The target is the bacterial small ribosomal subunit protein uS15.

Target sequence: MSITAERKQALIKEYATKEGDTGSPEVQVAVLSERIANLTEHFKGHKNDNHSRRGLLKLVSQRRRLLDYVKGVDHARYQALITRLGLRR

Starting nanobody, numbered sequentially along its chain: EVQLVESGGGLVQPGGSLRLSCVGSGRFFSHSVTGWYRQAPGQEPEFLARIYLDGDTDYADSVKGRFTISRDLAKSTVYLQMDYLKPEDTAVYYCNAVRTFRGKEAWGQGTQVTVSS

Structure prediction before any mutation:
């Protein structure tokens, strides 16, 4: 399940690191986190959808790689981001 | 197309150990970053461990000190040794591998681990 254009724009505005930022790791992780939450809820009603499960696992893997990138370049950004999103270290 | 197969799951008592295996084909793992994830019912999937091309490893805080990732490139196999298992470790465990220059991911079908007395 995807997110609406309005919701995506709200996430971009909230997580932008500077004016005009639509693609930073912060924005990308926020958008991925919303998609992950939506798909996780989807599974509560669609237990045997193997295609959606593969999609969910890919999103989680993508988010972890972005978080590891941020951690490697700026640990303080990483800490702030995981705290804002309620993610584990 | 690469296919991954997890095995080694099962029912175990709290405090017990299991070793999961993830078998791939060919020399896939020698050019892939490989890792383990798990998903408990109703929860988001969770990263557990990763092993890089140079053999370096990374662990989620929740399993650090209890879980160990390793690999045998000659057997195209990645392992997850799980010690001191707790009921909260109950989940379906998945391995993945991501090729370093193409970003292509491979996933297994999962293996169930149940920790219960």
């Amino acid at each position: 399940m995807s997110i609406t254009a309005e919701r995506k724009q709200a996430l971009i505005k909230e997580y932008a690191t500077k004016e005009g930022d639509t693609g930073s790791p912060e924005v990308q992780v926020a958008v991925l986190s919303e998609r992950i939450a939506n798909l996780t809820e989807h599974f509560k009603g669609h237990k045997n959808d193997n295609h959606s499960r593969r999609g969910l696992l890919k999103l989680v893997s993508q988010r972890r790689r972005l978080l590891d990138y941020v951690k490697g370049v700026d640990h303080a950004r990483y800490q702030a981001l995981i705290t804002r999103l309620g993610l584990r270290r | 197309e690469v296919q991954l197969v997890e095995s080694g799951g099962g029912l175990v008592q709290p405090g017990g150990s299991l070793r999961l295996s993830c078998v791939g084909s060919g020399r896939f793992f020698s050019h892939s970053v490989t890792g383990w994830y798990r998903q408990a019912p109703g929860q988001e999937p969770e990263f557990l461990a990763r092993i890089y091309l140079d053999g370096d490893t990374d662990y989620a805080d929740s399993v650090k000190g209890r879980f160990t990732i390793s690999r045998d490139l000659a057997k195209s196999t990645v392992y997850l040794q799980m010690d001191y298992l707790k009921p909260e470790d109950t989940a379906v465990y998945y391995c993945n591998a991501v090729r370093t220059f193409r970003g292509k991911e491979a996933w297994g079908q999962g293996t169930q681990v149940t920790v219960s007395s």

All structures and binding effects here are computed rather than measured, so they may be mistaken.

## Variant 1

Problem: The binder's Val98, in CDR3, grazes target Ser61 and Arg65. How does the swap V98K fare?

Solution: It ranks worse than the start, which remains the running best. The variant has no reliable pose, but a positive lysine beside target Arg65 plausibly causes repulsion.

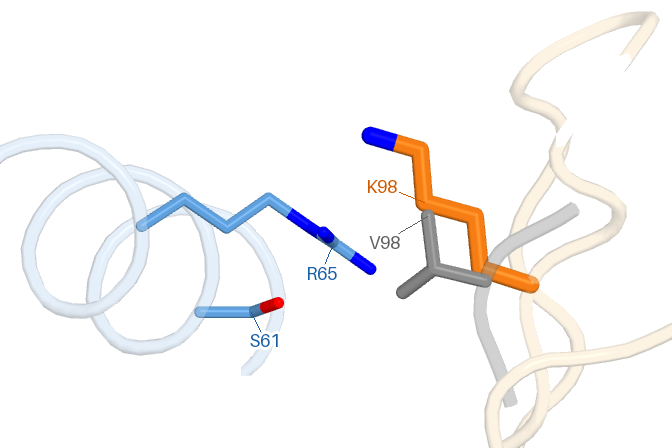
V98K near target Ser61 and Arg65, with the old side chain gray, the new one orange and target residues blue. Only one of the repeated predictions is pictured each time, with dashes for its possible hydrogen bonds; only those that persist from model to model count as bonds in the text.

## Variant 2

Problem: Binder Glu105, in CDR3, hydrogen-bonds to target Ser61 and forms a salt bridge with target Arg65. What does E105Y do?

Solution: The variant ranks far worse and cannot be placed confidently. Tyrosine can still hydrogen-bond, but it is bulkier and neutral, so it probably suits this basic patch less well than a carboxylate.

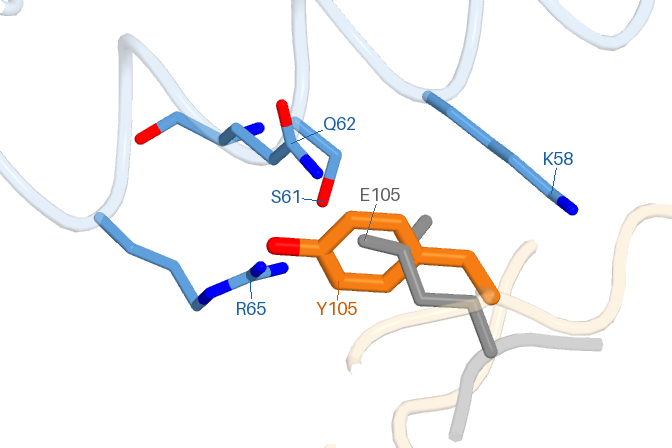
E105Y overlaid on the earlier pose, with target Lys58, Ser61, Gln62 and Arg65.

## Variant 3

Problem: Binder Ser30 and Val33 in CDR1, and Thr100 in CDR3, have no lasting target contact. What follows from S30G, V33I and T100V together?

Solution: They rank worse, with an uncertain pose. Contacts do not explain this, though the loops may have changed shape.

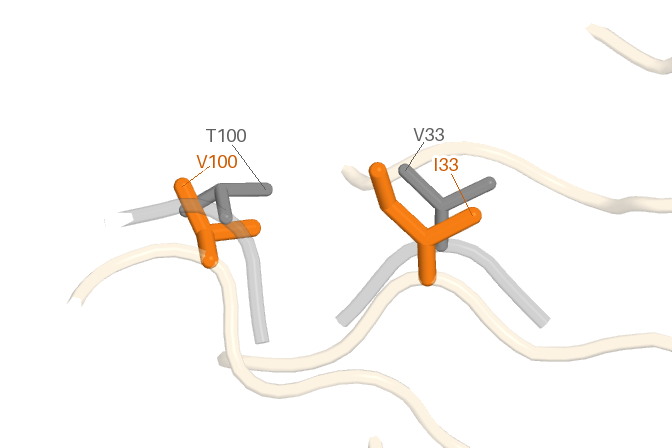
V33I and T100V, with no target residue near enough to draw.

## Variant 4

Problem: In the binder's CDR2, Arg50 forms a salt bridge with target Asp68, while Asp58 sits near that same negative charge. Binder Val98 brushes target Ser61 and Arg65. How do R50S, D58V and V98N compare?

Solution: This set ranks worse and yields no dependable pose. Losing the salt bridge may outweigh any relief from removing Asp58, but the swaps cannot be judged separately.

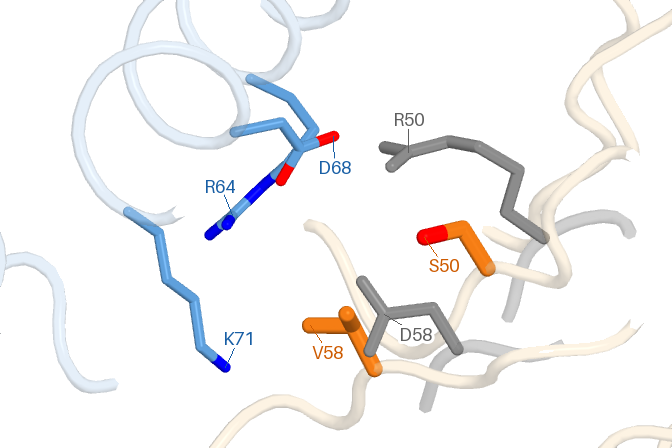
R50S and D58V with target Arg64, Asp68 and Lys71.

## Variant 5

Problem: E105F puts phenylalanine in place of the binder glutamate that engages target Ser61 and Arg65. Where does it rank?

Solution: Far worse than the running best, with no trustworthy pose. Phenylalanine offers neither charge nor a hydrogen-bonding group. Together with tyrosine, it suggests that a ring is a poor substitute for this acid.

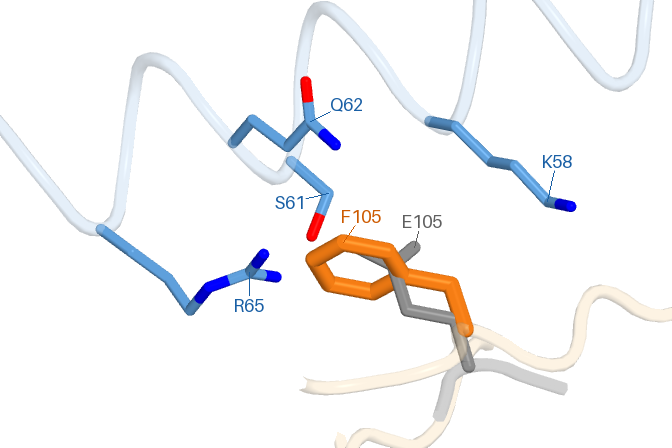
E105F overlaid on the earlier pose, with target Lys58, Ser61, Gln62 and Arg65.

## Variant 6

Problem: Binder Arg50 pairs with target Asp68. What happens with R50K, which keeps the positive charge?

Solution: It ranks better and becomes the running best. Lys50 retains the salt bridge and also rests against target Arg64. Elsewhere, binder Asp61 gains a salt bridge with target Arg89, and binder Val98 settles against target Arg65. The slimmer lysine may fit more easily beside Arg64 while still reaching Asp68.

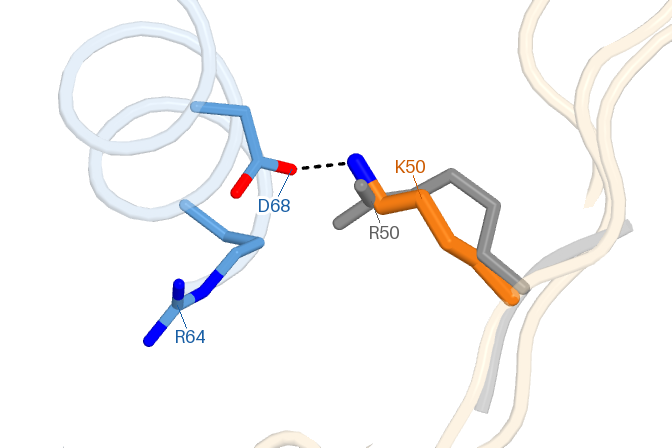
R50K with target Arg64 and Asp68.

## Variant 7

Problem: Binder Phe29, in CDR1, makes no steady contact, Lys50 meets target Arg64 and Asp68, and Val98 lies against target Arg65. What do F29I, K50R and V98K bring?

Solution: The result ranks far worse, and its pose is unresolved. It undoes the favorable lysine at 50 and repeats a swap that lost ground alone, which probably accounts for much of the drop.

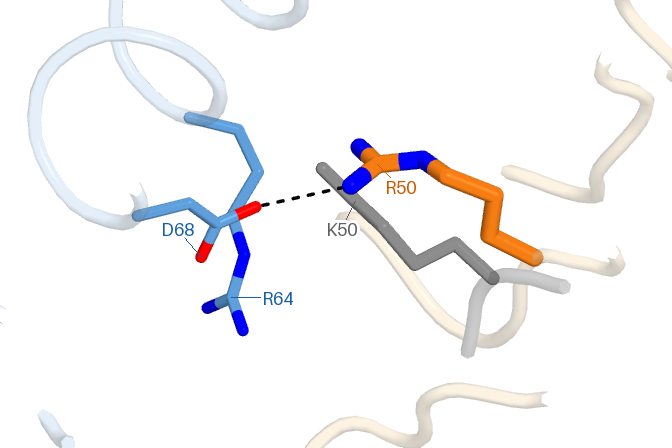
K50R with target Arg64 and Asp68.

## Variant 8

Problem: Binder Tyr52, in CDR2, skims target Asp68, and binder Asp58 is near it too. In the running best, Glu105 leans on target Lys58 and hydrogen-bonds to target Ser61. How do Y52V, D58R and E105W fare?

Solution: Together they rank far worse, without a credible pose. Arginine could in principle pair with target Asp68, but any benefit is hidden. Another ring at 105 is the likeliest burden.

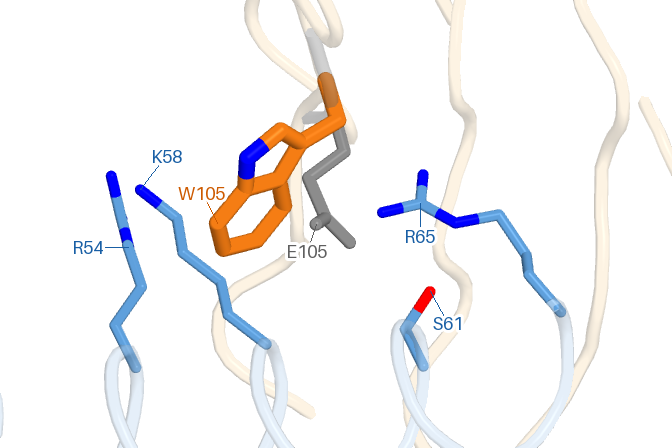
E105W overlaid on the earlier pose, with target Arg54, Lys58, Ser61 and Arg65.

## Variant 9

Problem: K50Y, V98K and E105M change the binder residues that touch, respectively, target Arg64 and Asp68, Arg65, and Lys58 and Ser61. What is their joint effect?

Solution: The design ranks far worse and finds no clear placement. Tyrosine cannot form the salt bridge, methionine lacks the carboxylate, and lysine brings positive charge toward an arginine. Any of these could contribute.

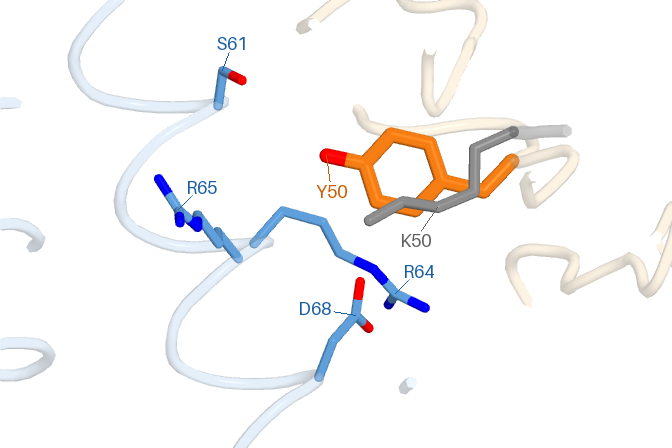
K50Y with target Ser61, Arg64, Arg65 and Asp68.

## Variant 10

Problem: Binder Asp54, in CDR2, has no persistent contact, while Lys50 touches target Arg64 and Asp68, and Val98 touches target Arg65. What comes of K50R, D54E and V98K?

Solution: This combination ranks far worse, its pose in doubt. The swaps at 50 and 98 are the likely cause, so little is learned about lengthening the acid at 54.

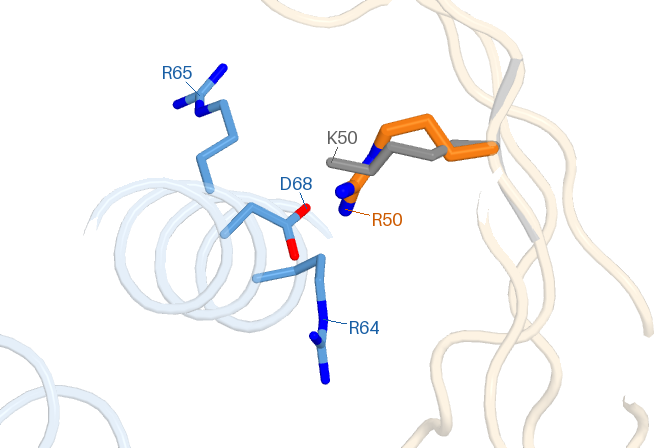
K50R overlaid on the earlier pose, with target Arg64, Arg65 and Asp68.

## Variant 11

Problem: In the binder's CDR3, Asn96 hydrogen-bonds to target Ser61, Val98 rests on target Arg65, and Gly103 just reaches that arginine. How do N96R, V98F and G103E rank?

Solution: Far worse, and no pose is convincing. A long, positive arginine at 96 may crowd target Ser61 and repel the basic residues around it. Phenylalanine's own effect at 98 remains unknown.

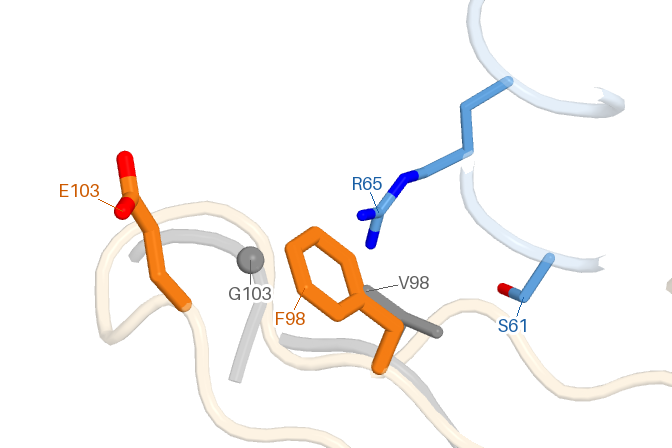
V98F and G103E overlaid on the earlier pose, with target Ser61 and Arg65.

## Variant 12

Problem: Binder His31, in CDR1, holds no steady contact. How does H31R fare alongside K50R, facing target Arg64 and Asp68, and V98K, facing target Arg65?

Solution: The trio ranks worse, with no secure pose. The drop is smaller than in variants 7 and 10, which share the swaps at 50 and 98, but no contact explains the difference.

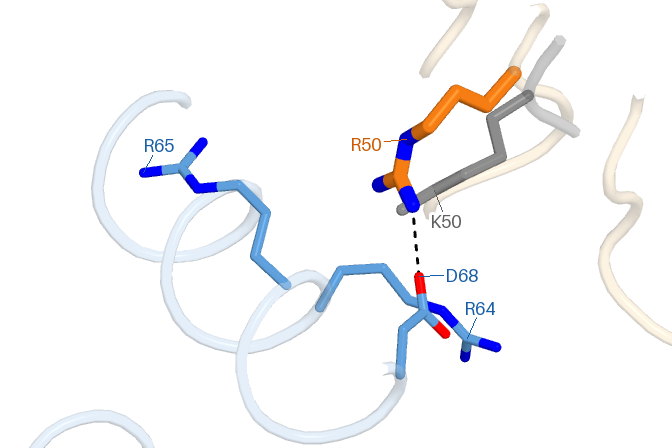
K50R with target Arg64, Arg65 and Asp68.

## Variant 13

Problem: Binder Tyr59 in CDR2 and Arg99 in CDR3 lack stable target contacts, while Val98 sits against target Arg65. What do Y59F, V98W and R99D do?

Solution: They rank better, and all are carried into the new running best. Trp98 lies against target Arg65, and the backbone of binder Gly108 gains a hydrogen bond to target Arg54. Phe59 and Asp99 make no steady contact. Tryptophan's broad ring suits an arginine, and R99D makes the binder less positive toward a basic surface. Either could help, but no swap is isolated.

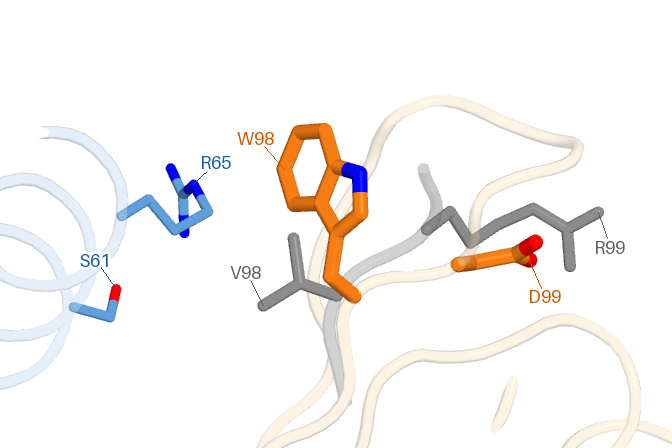
V98W and R99D with target Ser61 and Arg65.

## Variant 14

Problem: Binder Lys50 now pairs with target Asp68, Glu105 engages target Ser61 and Arg65, and Phe59 has no regular partner. What is the effect of K50N, F59Y and E105W?

Solution: The variant ranks far worse and lacks a reliable pose. Neutral side chains cannot keep the salt bridges at 50 and 105, which probably matters more than restoring tyrosine at 59.

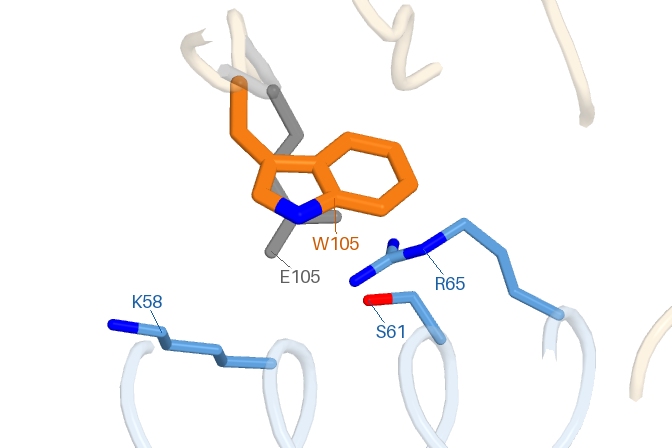
E105W overlaid on the earlier pose, with target Lys58, Ser61 and Arg65.

## Variant 15

Problem: Binder Lys50 forms its salt bridge with target Asp68, Tyr52 grazes that aspartate, and Phe59 has no lasting contact. How do K50H, Y52F and F59Y compare?

Solution: They rank far worse. His50 touches target Arg64 and hydrogen-bonds to Asp68, while Phe52 and Tyr59 make no steady contact. Histidine is mostly neutral, and its hydrogen bond may be a poor replacement for the charge pair, though the other swaps could share the cost.

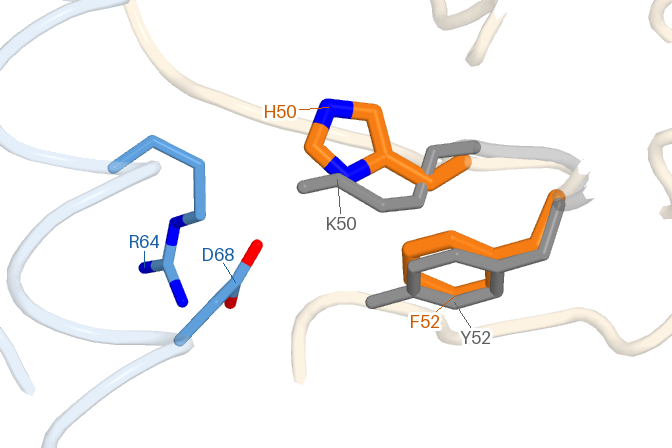
K50H and Y52F with target Arg64 and Asp68.

## Variant 16

Problem: Binder Tyr52 brushes target Asp68, while Leu53 in CDR2 and Gly103 in CDR3 now have no steady contact. What follows from Y52G, L53V and G103R?

Solution: This variant ranks better and takes over as the running best. None of the new residues holds a target contact, so contacts do not explain the gain. Altered loop shape is one possibility.

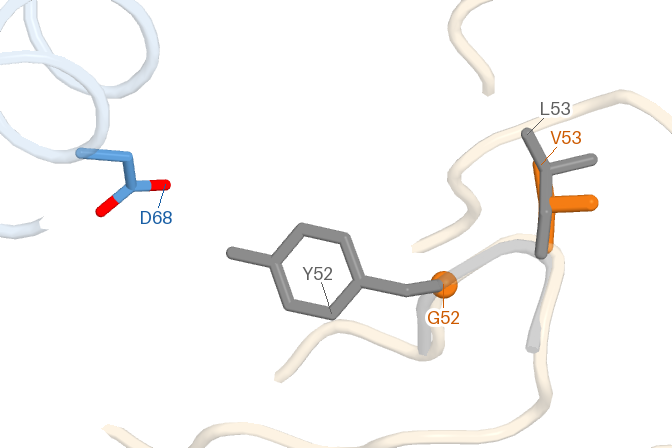
Y52G and L53V with target Asp68.

## What the target wants

Variant 16 is the overall best and ranks far better than the start, with a moderately confident predicted interface. It carries R50K, Y52G, L53V, Y59F, V98W, R99D and G103R.

Final sequence: EVQLVESGGGLVQPGGSLRLSCVGSGRFFSHSVTGWYRQAPGQEPEFLAKIGVDGDTDFADSVKGRFTISRDLAKSTVYLQMDYLKPEDTAVYYCNAWDTFRRKEAWGQGTQVTVSS

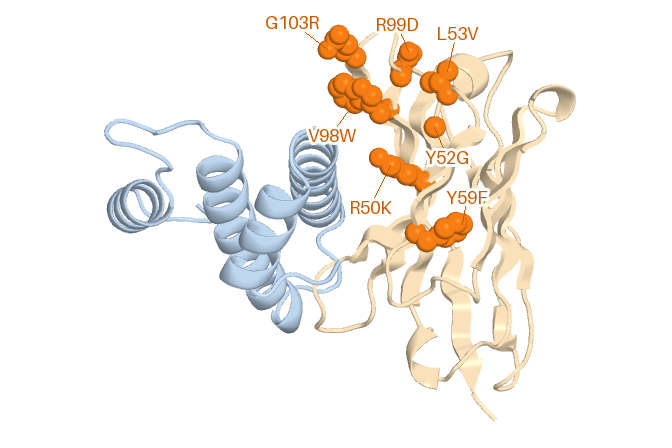
The whole final complex, with the target pale blue, the binder pale orange and the side chains that differ from the start as orange spheres.

In the models, the binder's framework carries much of the interface. Its Tyr37, Pro45, Phe47, Tyr94 and Trp107 cover a helical stretch of the target that includes Arg54, Leu56, Leu57, Val60, Ser61 and Arg64. Binder Glu44 rests on target Ile36 and Thr40 and pairs with Arg63, while binder Gln39 hydrogen-bonds to target Arg53. None of these was varied, so their importance is inferred from contacts alone.

The predictions favor a positive residue at binder position 50, lysine over arginine, to pair with target Asp68. They favor glutamate at 105, facing target Ser61 and Arg65. Tryptophan at 98 appears to suit target Arg65, although it arrives with other swaps. Binder Asp58 ends up paired with target Lys71 despite its closeness to Asp68, and Tyr52 seems dispensable.

The predictions disfavor aromatic residues at 105 and lysine at 98. Every variant with a neutral residue at 50 also ranks worse, though always with other changes. Positive charge is not excluded everywhere, as binder Arg103 shows, but it appears best kept from pointing directly at the target's basic side chains.